# A minibinder for hydrogenase assembly protein HupF

Target, HupF: MSDSAAEIKGAAARLAAAMPSGGKHLTMEFGTVVGVHDTALDVMLHGAVVTVPMVRSCTGCIITDRAVILSQGPLAVCVGTMAAV

Starting binder: MSKIEKVLEKLKDKEGEDEGTFKFEKKGKKITETLRVERTGKNKLTLTLTAEVNGETTSSTFTVKASEEEFLPALQIAFGINVARALNQ

Co-folded model of the target and the binder:
Amino acid sequence: MSDSAAEIKGAAARLAAAMPSGGKHLTMEFGTVVGVHDTALDVMLHGAVVTVPMVRSCTGCIITDRAVILSQGPLAVCVGTMAAV
Amino acid sequence: MSKIEKVLEKLKDKEGEDEGTFKFEKKGKKITETLRVERTGKNKLTLTLTAEVNGETTSSTFTVKASEEEFLPALQIAFGINVARALNQ
């Protein structure tokens, strides 16, 4: 089992715990990393750049990597990155 | 072909839906997770994950916006998230 999977599960659990009671409904979007900060990434989503916090496994990513962003309402986090082709 | 990958097989070139049921053990608990995938557009999926652990049910729904080559990672991530939720309940 990779460390990435464990970190994604942990980030998902924290996001889910922050949500109000009721069913869990998340949006998952893939975007391009256009900026890298200590604990956050700038990600291009459909022509807009958003700054999102990231899980530890994302800290080694570089600009042009694809980022996986989970969100619900105003809460968002990057839970993984993948190399661009 | 992975078990999760099979759920996408008939959705590669068209809209539609499919589902798979997965039984496994993690942290000493038996888990049954059902993954339902509906492809509603070239770049859009709706995922419904339902996990049963010790008679308790945990459900998550994801709206996914991704390119086709990102569908499999999306399913794998959603699957793992709902398992983690089920094990923390």

All structures and binding changes described here were predicted by a computational model, and none was measured.

## The pairing strand and its loop

The first mutant made two swaps, S60Q and S67M, in the starting binder, which served as the parent (the best design so far). S60, on the binder's fourth strand, had grazed target K24, while S67, in the following loop, had no steady contact. Binding was evaluated for the pair, which was predicted to hurt it severely. No reliable complex emerged, and the old contacts offered no explanation.

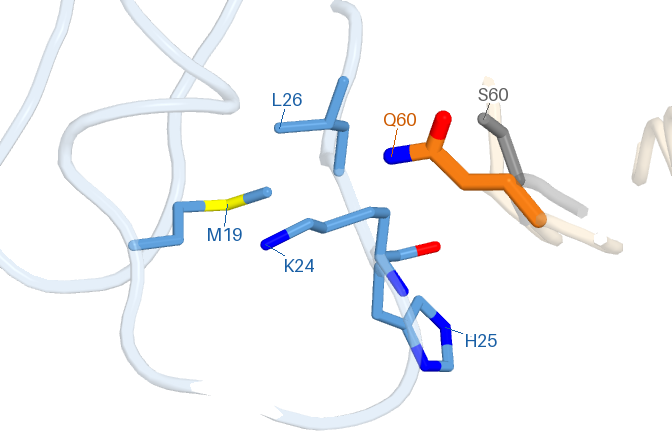
S60Q is laid onto the parent's pose near target M19, K24, H25 and L26, with the old side chain gray, the new one orange and target residues blue. These views use one predicted model apiece and draw its polar contacts as dashes; a bond that most other predictions lack is treated as absent in the text.

The next mutant combined S60Q and S67M with K65H. Binder K65 had paired its backbone with target M28 and F30, and its side chain had packed on target E29 and formed a salt bridge with it. With these swaps, predicted binding came out stronger than for the parent, and this mutant took its place. H65 kept the pairing and packing without the salt bridge. Q60 packed on target K24 and hydrogen-bonded to the backbone of target G23 and K24, while M67 brushed target R66. Only K65H separated this mutant from the first, so it made the difference in this background, though the contacts did not show why.

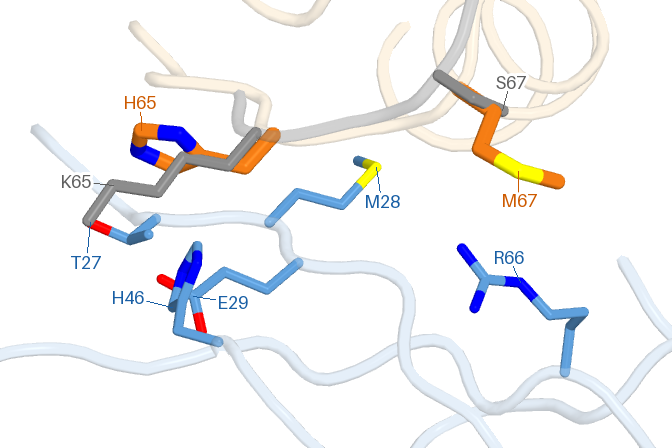
K65H and S67M are shown with target T27, M28, E29, H46 and R66.

F62Q, H65Y and A78L followed. Binder F62 had packed on target L26, M28 and L70, H65 had lain against target E29, and A78, in the second helix, had just reached target M28. Judged against the parent, the swaps conferred greatly diminished binding in the model. No dependable pose was found. A polar glutamine amid hydrophobic target residues was a plausible cause, but it was not tested alone.

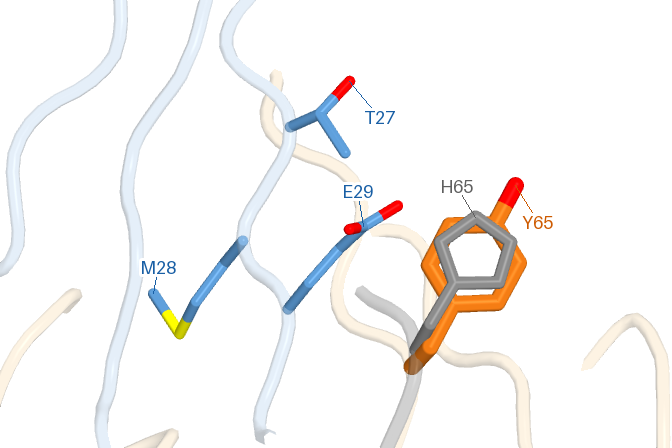
H65Y is laid onto the parent's pose beside target T27, M28 and E29.

Another mutant carried F62W, A66P and A84G. Besides the hydrophobic contacts of F62, these involved the packing of binder A66, in the loop, on target F30, and of binder A84, in the helix, on target K9. Under these swaps, predicted affinity went down sharply. The model could not place the binder with confidence. Tryptophan adds bulk, proline restricts the backbone and glycine destabilizes helices, so any of them might have contributed.

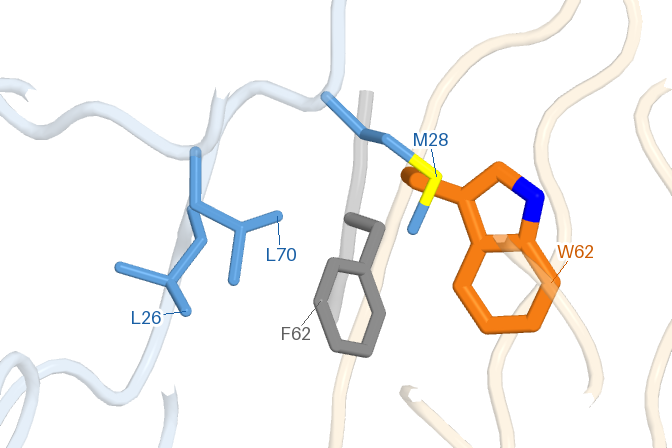
F62W is superimposed on the parent's pose among target L26, M28 and L70.

## Where strand and helix meet the target

F62P, A74V and I77Q changed the strand's phenylalanine and two helix residues. Binder A74 had rested on target F30, and I77 on target I8, M28 and V68. When binding was computed, the combination hurt it badly. There was no trustworthy pose to inspect. Proline lacks a backbone NH and fits strands poorly, while glutamine at 77 probably put a polar group into a hydrophobic patch.

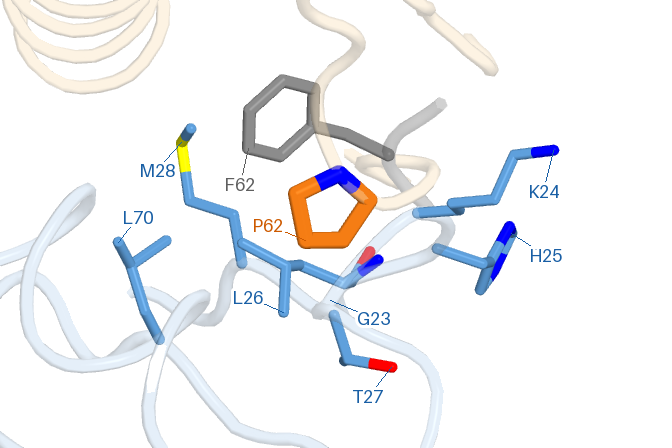
F62P is laid onto the parent's pose beside target G23 through M28 and L70.

H65K restored the original lysine and was paired with I81V. Binder H65 had held backbone hydrogen bonds to target M28 and F30, and I81, in the helix, had packed on target A12. With this pair, modelled binding came out much weaker than for the parent. The binder shifted, leaving K65 only grazing target M28 and F30, although V81 still packed on target A12. As in the first mutant, lysine accompanied Q60 and M67, which suggested that it suited this background poorly.

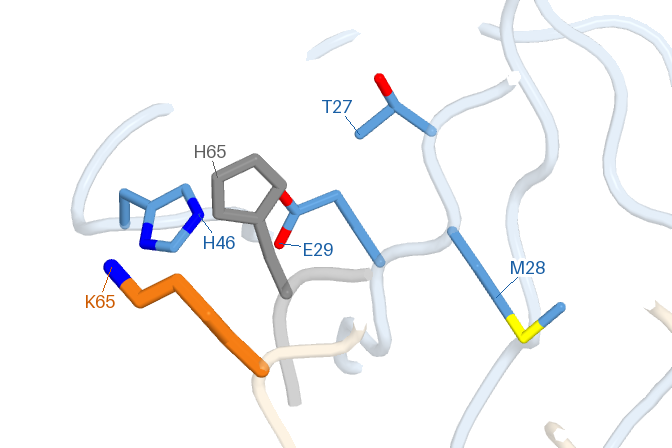
H65K is shown with target T27, M28, E29 and H46.

I81V was next combined with T61N and F62H. Binder T61 had paired its backbone with target K24 and L26, and had packed on and hydrogen-bonded to target H25; F62 and I81 had the packing contacts already described. Relative to the parent, this set conferred far poorer predicted binding. No credible complex was obtained. Asparagine favors strands less than threonine does, and histidine is more polar than phenylalanine, so both strand swaps were suspects.

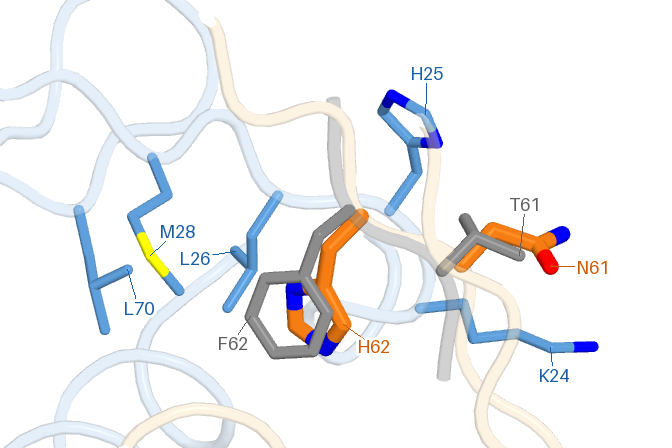
T61N and F62H are laid onto the parent's pose near target K24, H25, L26, M28 and L70.

P73L and G80A both lay in the helix, where binder P73 had packed on target M82 and G80 had scarcely reached target K9. Under these swaps, predicted affinity went up, and the mutant became the parent. L73 packed on target A5 as well as M82, and A80 settled against target K9. Binder I81 gained target A16 and L70, and R85 bonded to the backbone of target A16, while binder T61 and F62 lost their packing on target H25 and L70, respectively. Leucine and alanine both favor helices, so a steadier helix with more hydrophobic surface was a likely reason, though the credit could not be divided.

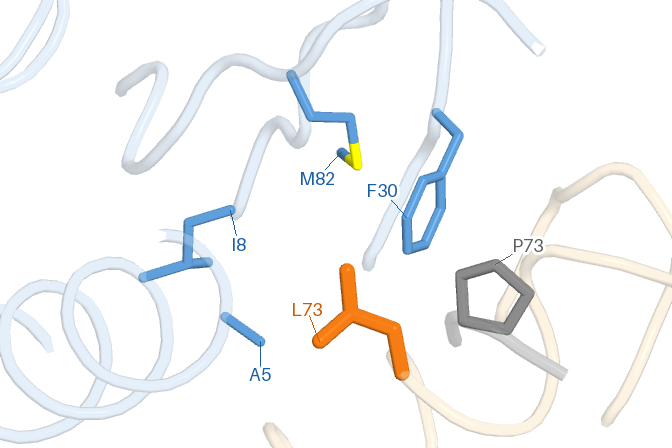
P73L is shown with target A5, I8, F30 and M82.

## The borders of the hydrophobic patch

Q60S, H65Y and L73I were then made together. Binder Q60 had packed on target K24 and L26 and bonded to the K24 backbone, H65 had touched target E29 and H46, and L73 had covered target A5 and M82. On evaluation, the swaps neither helped nor hurt predicted binding appreciably, and the parent was kept. S60 only skimmed target G23 and K24. Y65 preserved the backbone pairing and packed on target T27 and E29, while I73 added target F30 to leucine's contacts. Gains may have offset losses. Tyrosine was evidently tolerable at 65, which pointed to F62Q or A78L in the third mutant.

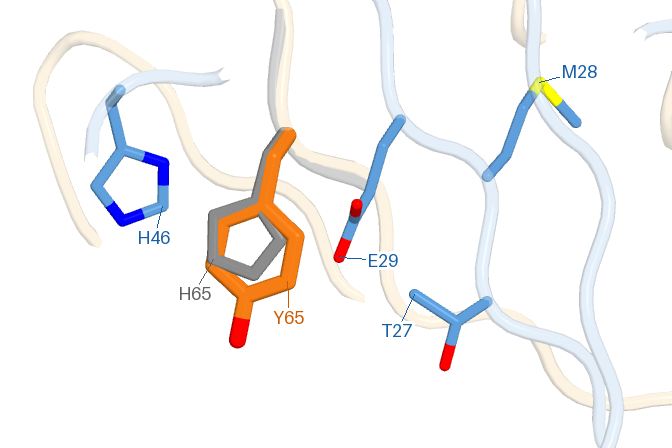
H65Y is shown beside target T27, M28, E29 and H46.

The following mutant carried Q60E, M67P and I81V. Binder Q60 had lain on target K24 and L26, M67 on target R66, and I81 on target A12, A16 and L70. With these swaps, computed binding came out about equal to that of the parent, which stayed. E60 packed only on target L26, P67 barely reached target R66, and V81 kept target A12 and A16. Binder L73 gained target F30, and R85 bonded to target Q72, perhaps compensating. Valine's acceptability here suggested that H65K had caused the sixth mutant's decline.

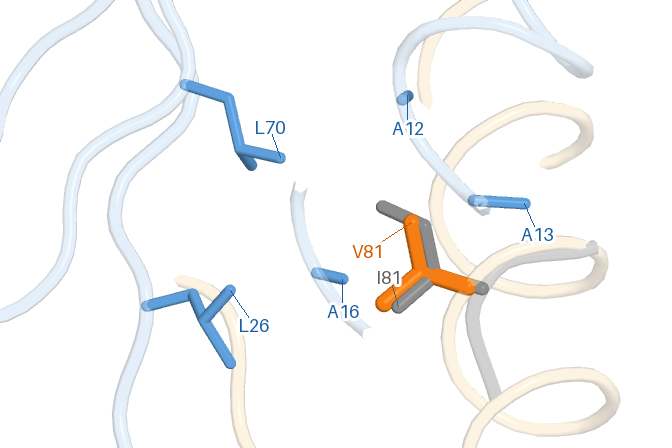
I81V is shown with target A12, A13, A16, L26 and L70.

F62Q returned with A74G and I77M. In this parent, binder F62 had packed on target L26 and M28, A74 on target F30, and I77 on target I8 and M28. Judged against it, the trio conferred much weaker predicted binding. The model found no convincing pose. Methionine is still hydrophobic, but glutamine and glycine both removed nonpolar surface, probably undermining the packing around target M28 and F30.

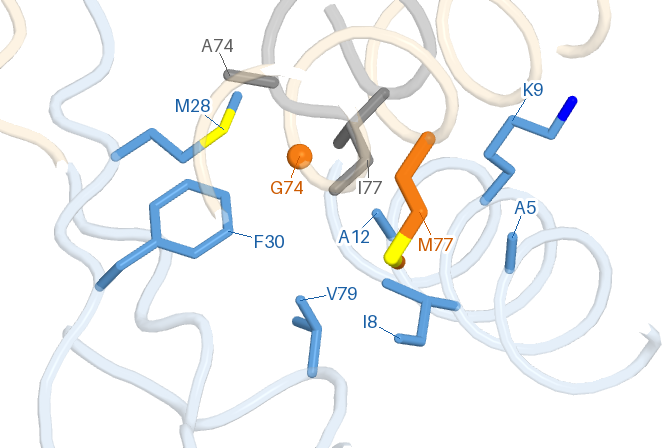
I77M and A74G are laid onto the parent's pose near target I8, A12, M28 and F30.

Q76E, I81V and A84S all lay along the helix. Binder Q76 and A84 had made only glancing contact with target K9 and A13, respectively, and I81 had packed on target A12, A16 and L70. Under these swaps, modelled affinity rose, giving a new parent. E76 formed a salt bridge with target K9, and S84 packed on target A13 and hydrogen-bonded to its backbone. V81 retained target A12 and A16, and binder R85 bonded to target Q72. Since I81V had already appeared without a gain, the new polar contacts at 76 and 84 were the likelier source, though neither was isolated.

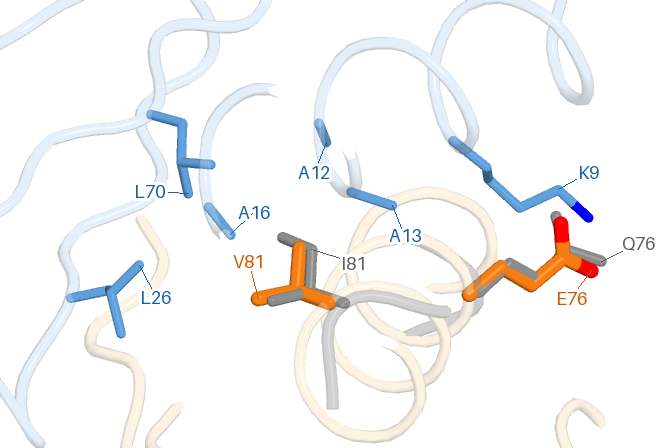
I81V and Q76E are shown with target K9, A12, A13, A16, L26 and L70.

## Along the strand and into the helix

Q60N and V64L altered the strand, where binder Q60 had packed on target L26 and V64 had brushed target M28. When evaluated, the pair left predicted binding essentially unchanged and was not carried forward. N60 still lay on target L26, and L64 packed on target M28 and F30. Binder T61, however, lost hydrogen bonds to target K24 and H25, which may have cancelled the added packing.

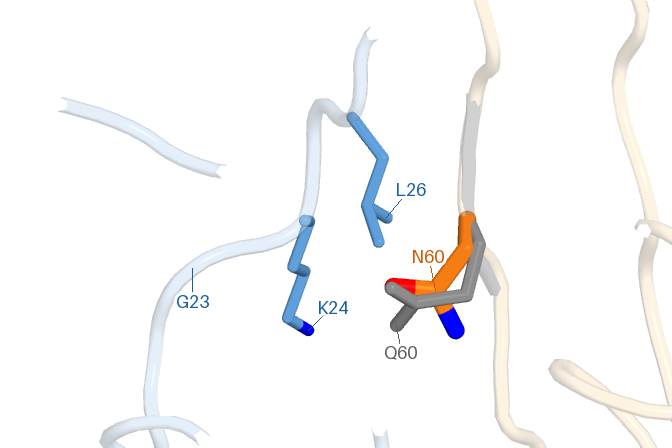
Q60N is shown near target G23, K24 and L26.

E70S and L73F came next. Binder E70 had packed on target F30 and formed a salt bridge with target R66, while L73 had packed on target A5 and M82. With these swaps, predicted binding came out far weaker than for the parent. The pose shifted, neither new residue held a steady contact, and binder Q60 and T61 also lost contacts. Serine could not supply the salt bridge, and phenylalanine may have been too bulky where leucine and isoleucine had fitted.

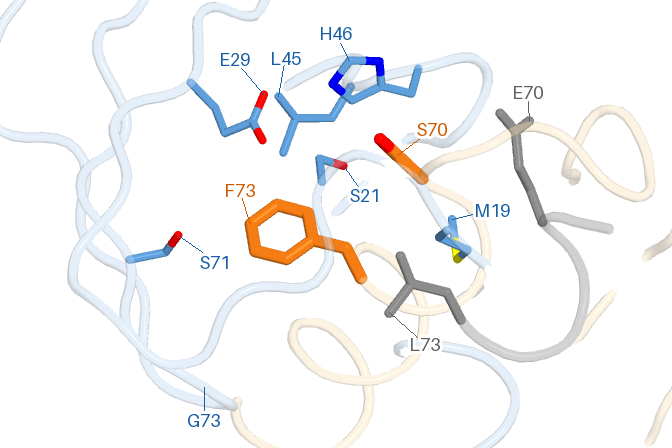
L73F and E70S are shown with the parent laid onto the new pose, near target M19, E29, L45, H46 and S71.

T63W and H65T changed two residues that paired with the target's backbone, binder T63 with target L26 and M28, and H65 with target M28 and F30. H65 had also touched target H46. Compared with the parent, the swaps conferred no real change in predicted binding and were set aside. Both positions kept their pairing, which depends on main-chain atoms and probably explained the tolerance. T65 still touched target H46, and W63 packed on target H25, but binder T61 lost its bonds to target K24 and H25.

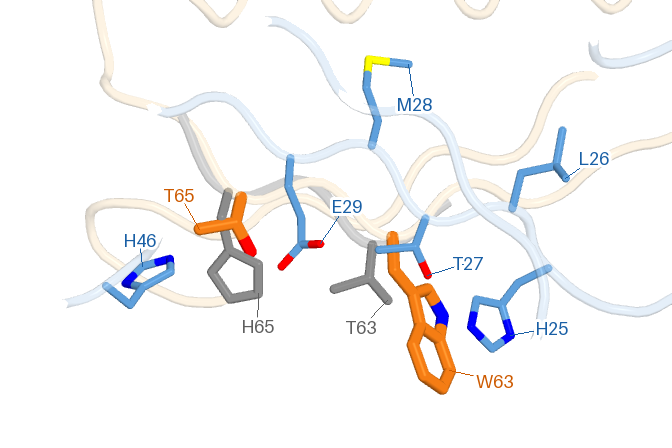
H65T and T63W are shown along target H25 through E29 and H46.

F62W was then paired with E70L. Binder F62 had packed on target L26, M28 and L70, and binder E70 had engaged target F30 and R66. Under this pair, computed affinity fell steeply. Yet W62 touched the same residues as phenylalanine, and the new leucine packed on target F30 and R66. The salt bridge was gone, as were binder M67's packing on target R66 and some hydrogen bonds from T61. Loss of the charge would fit the E70S mutant too, but strain from tryptophan could not be excluded.

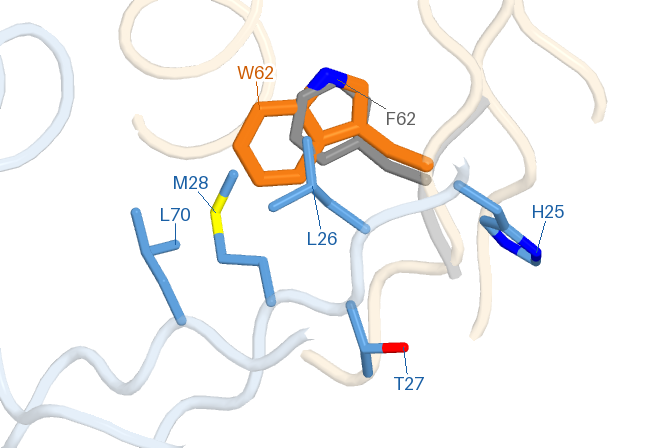
F62W is shown with target H25 through M28 and L70.

F62Q was also combined with E76K and S84K. Binder F62 had filled its hydrophobic site, E76 had paired with target K9, and S84 had bonded to the backbone of target A13. Binding was evaluated for this set, which was predicted to hurt it greatly. No reliable pose remained. Beyond the loss of the aromatic ring, both lysines probably brought positive charge near target K9.

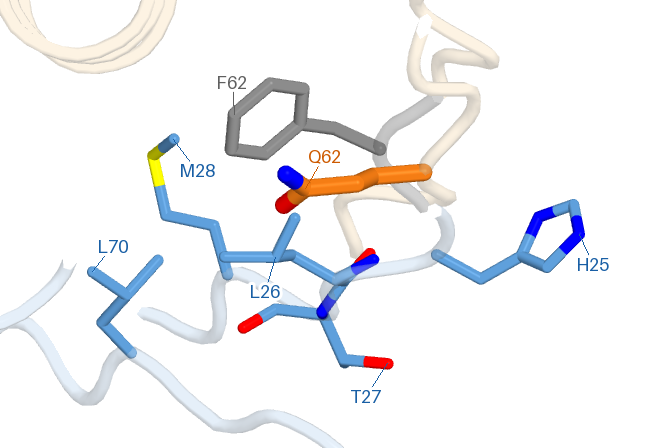
F62Q is laid onto the parent's pose near target H25 through M28 and L70.

## What HupF wants from a binder

The best design was the twelfth mutant, carrying S60Q, K65H, S67M, P73L, Q76E, G80A, I81V and A84S. It had a confidently modelled interface and was predicted to bind far better than the starting binder.

Final binder: MSKIEKVLEKLKDKEGEDEGTFKFEKKGKKITETLRVERTGKNKLTLTLTAEVNGETTSQTFTVHAMEEEFLLALEIAFAVNVSRALNQ

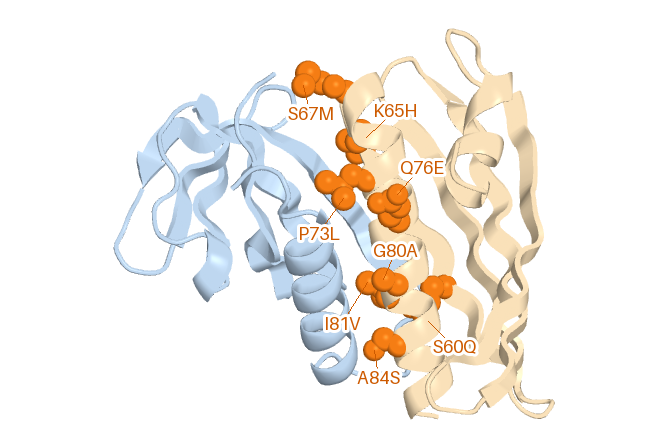
The final complex is shown with the target pale blue, the binder pale orange and the side chains that differ from the start as orange spheres.

The predictions favored a strand that paired with target K24 to F30 through the backbone of binder positions 61, 63 and 65. Side chains at 60, 63 and 65 could vary, although lysine at 65 fared poorly alongside Q60 and M67. Phenylalanine at 62 covered target L26, M28 and L70, and every mutant that replaced it did far worse, always in company with other swaps.

On the binder's helix, the predictions favored aliphatic side chains: leucine or isoleucine at 73 against target A5 and M82, alanine at 74 against target F30, isoleucine at 77 against target I8 and M28, and valine or isoleucine at 81 against target A12 and A16. Around these, they favored glutamates at 70 and 76 facing target R66 and K9, with S84 and R85 hydrogen-bonding to the target's backbone. They argued against polar residues in the hydrophobic center, proline in the pairing strand, new glycines in the helix, and removing or reversing those negative charges.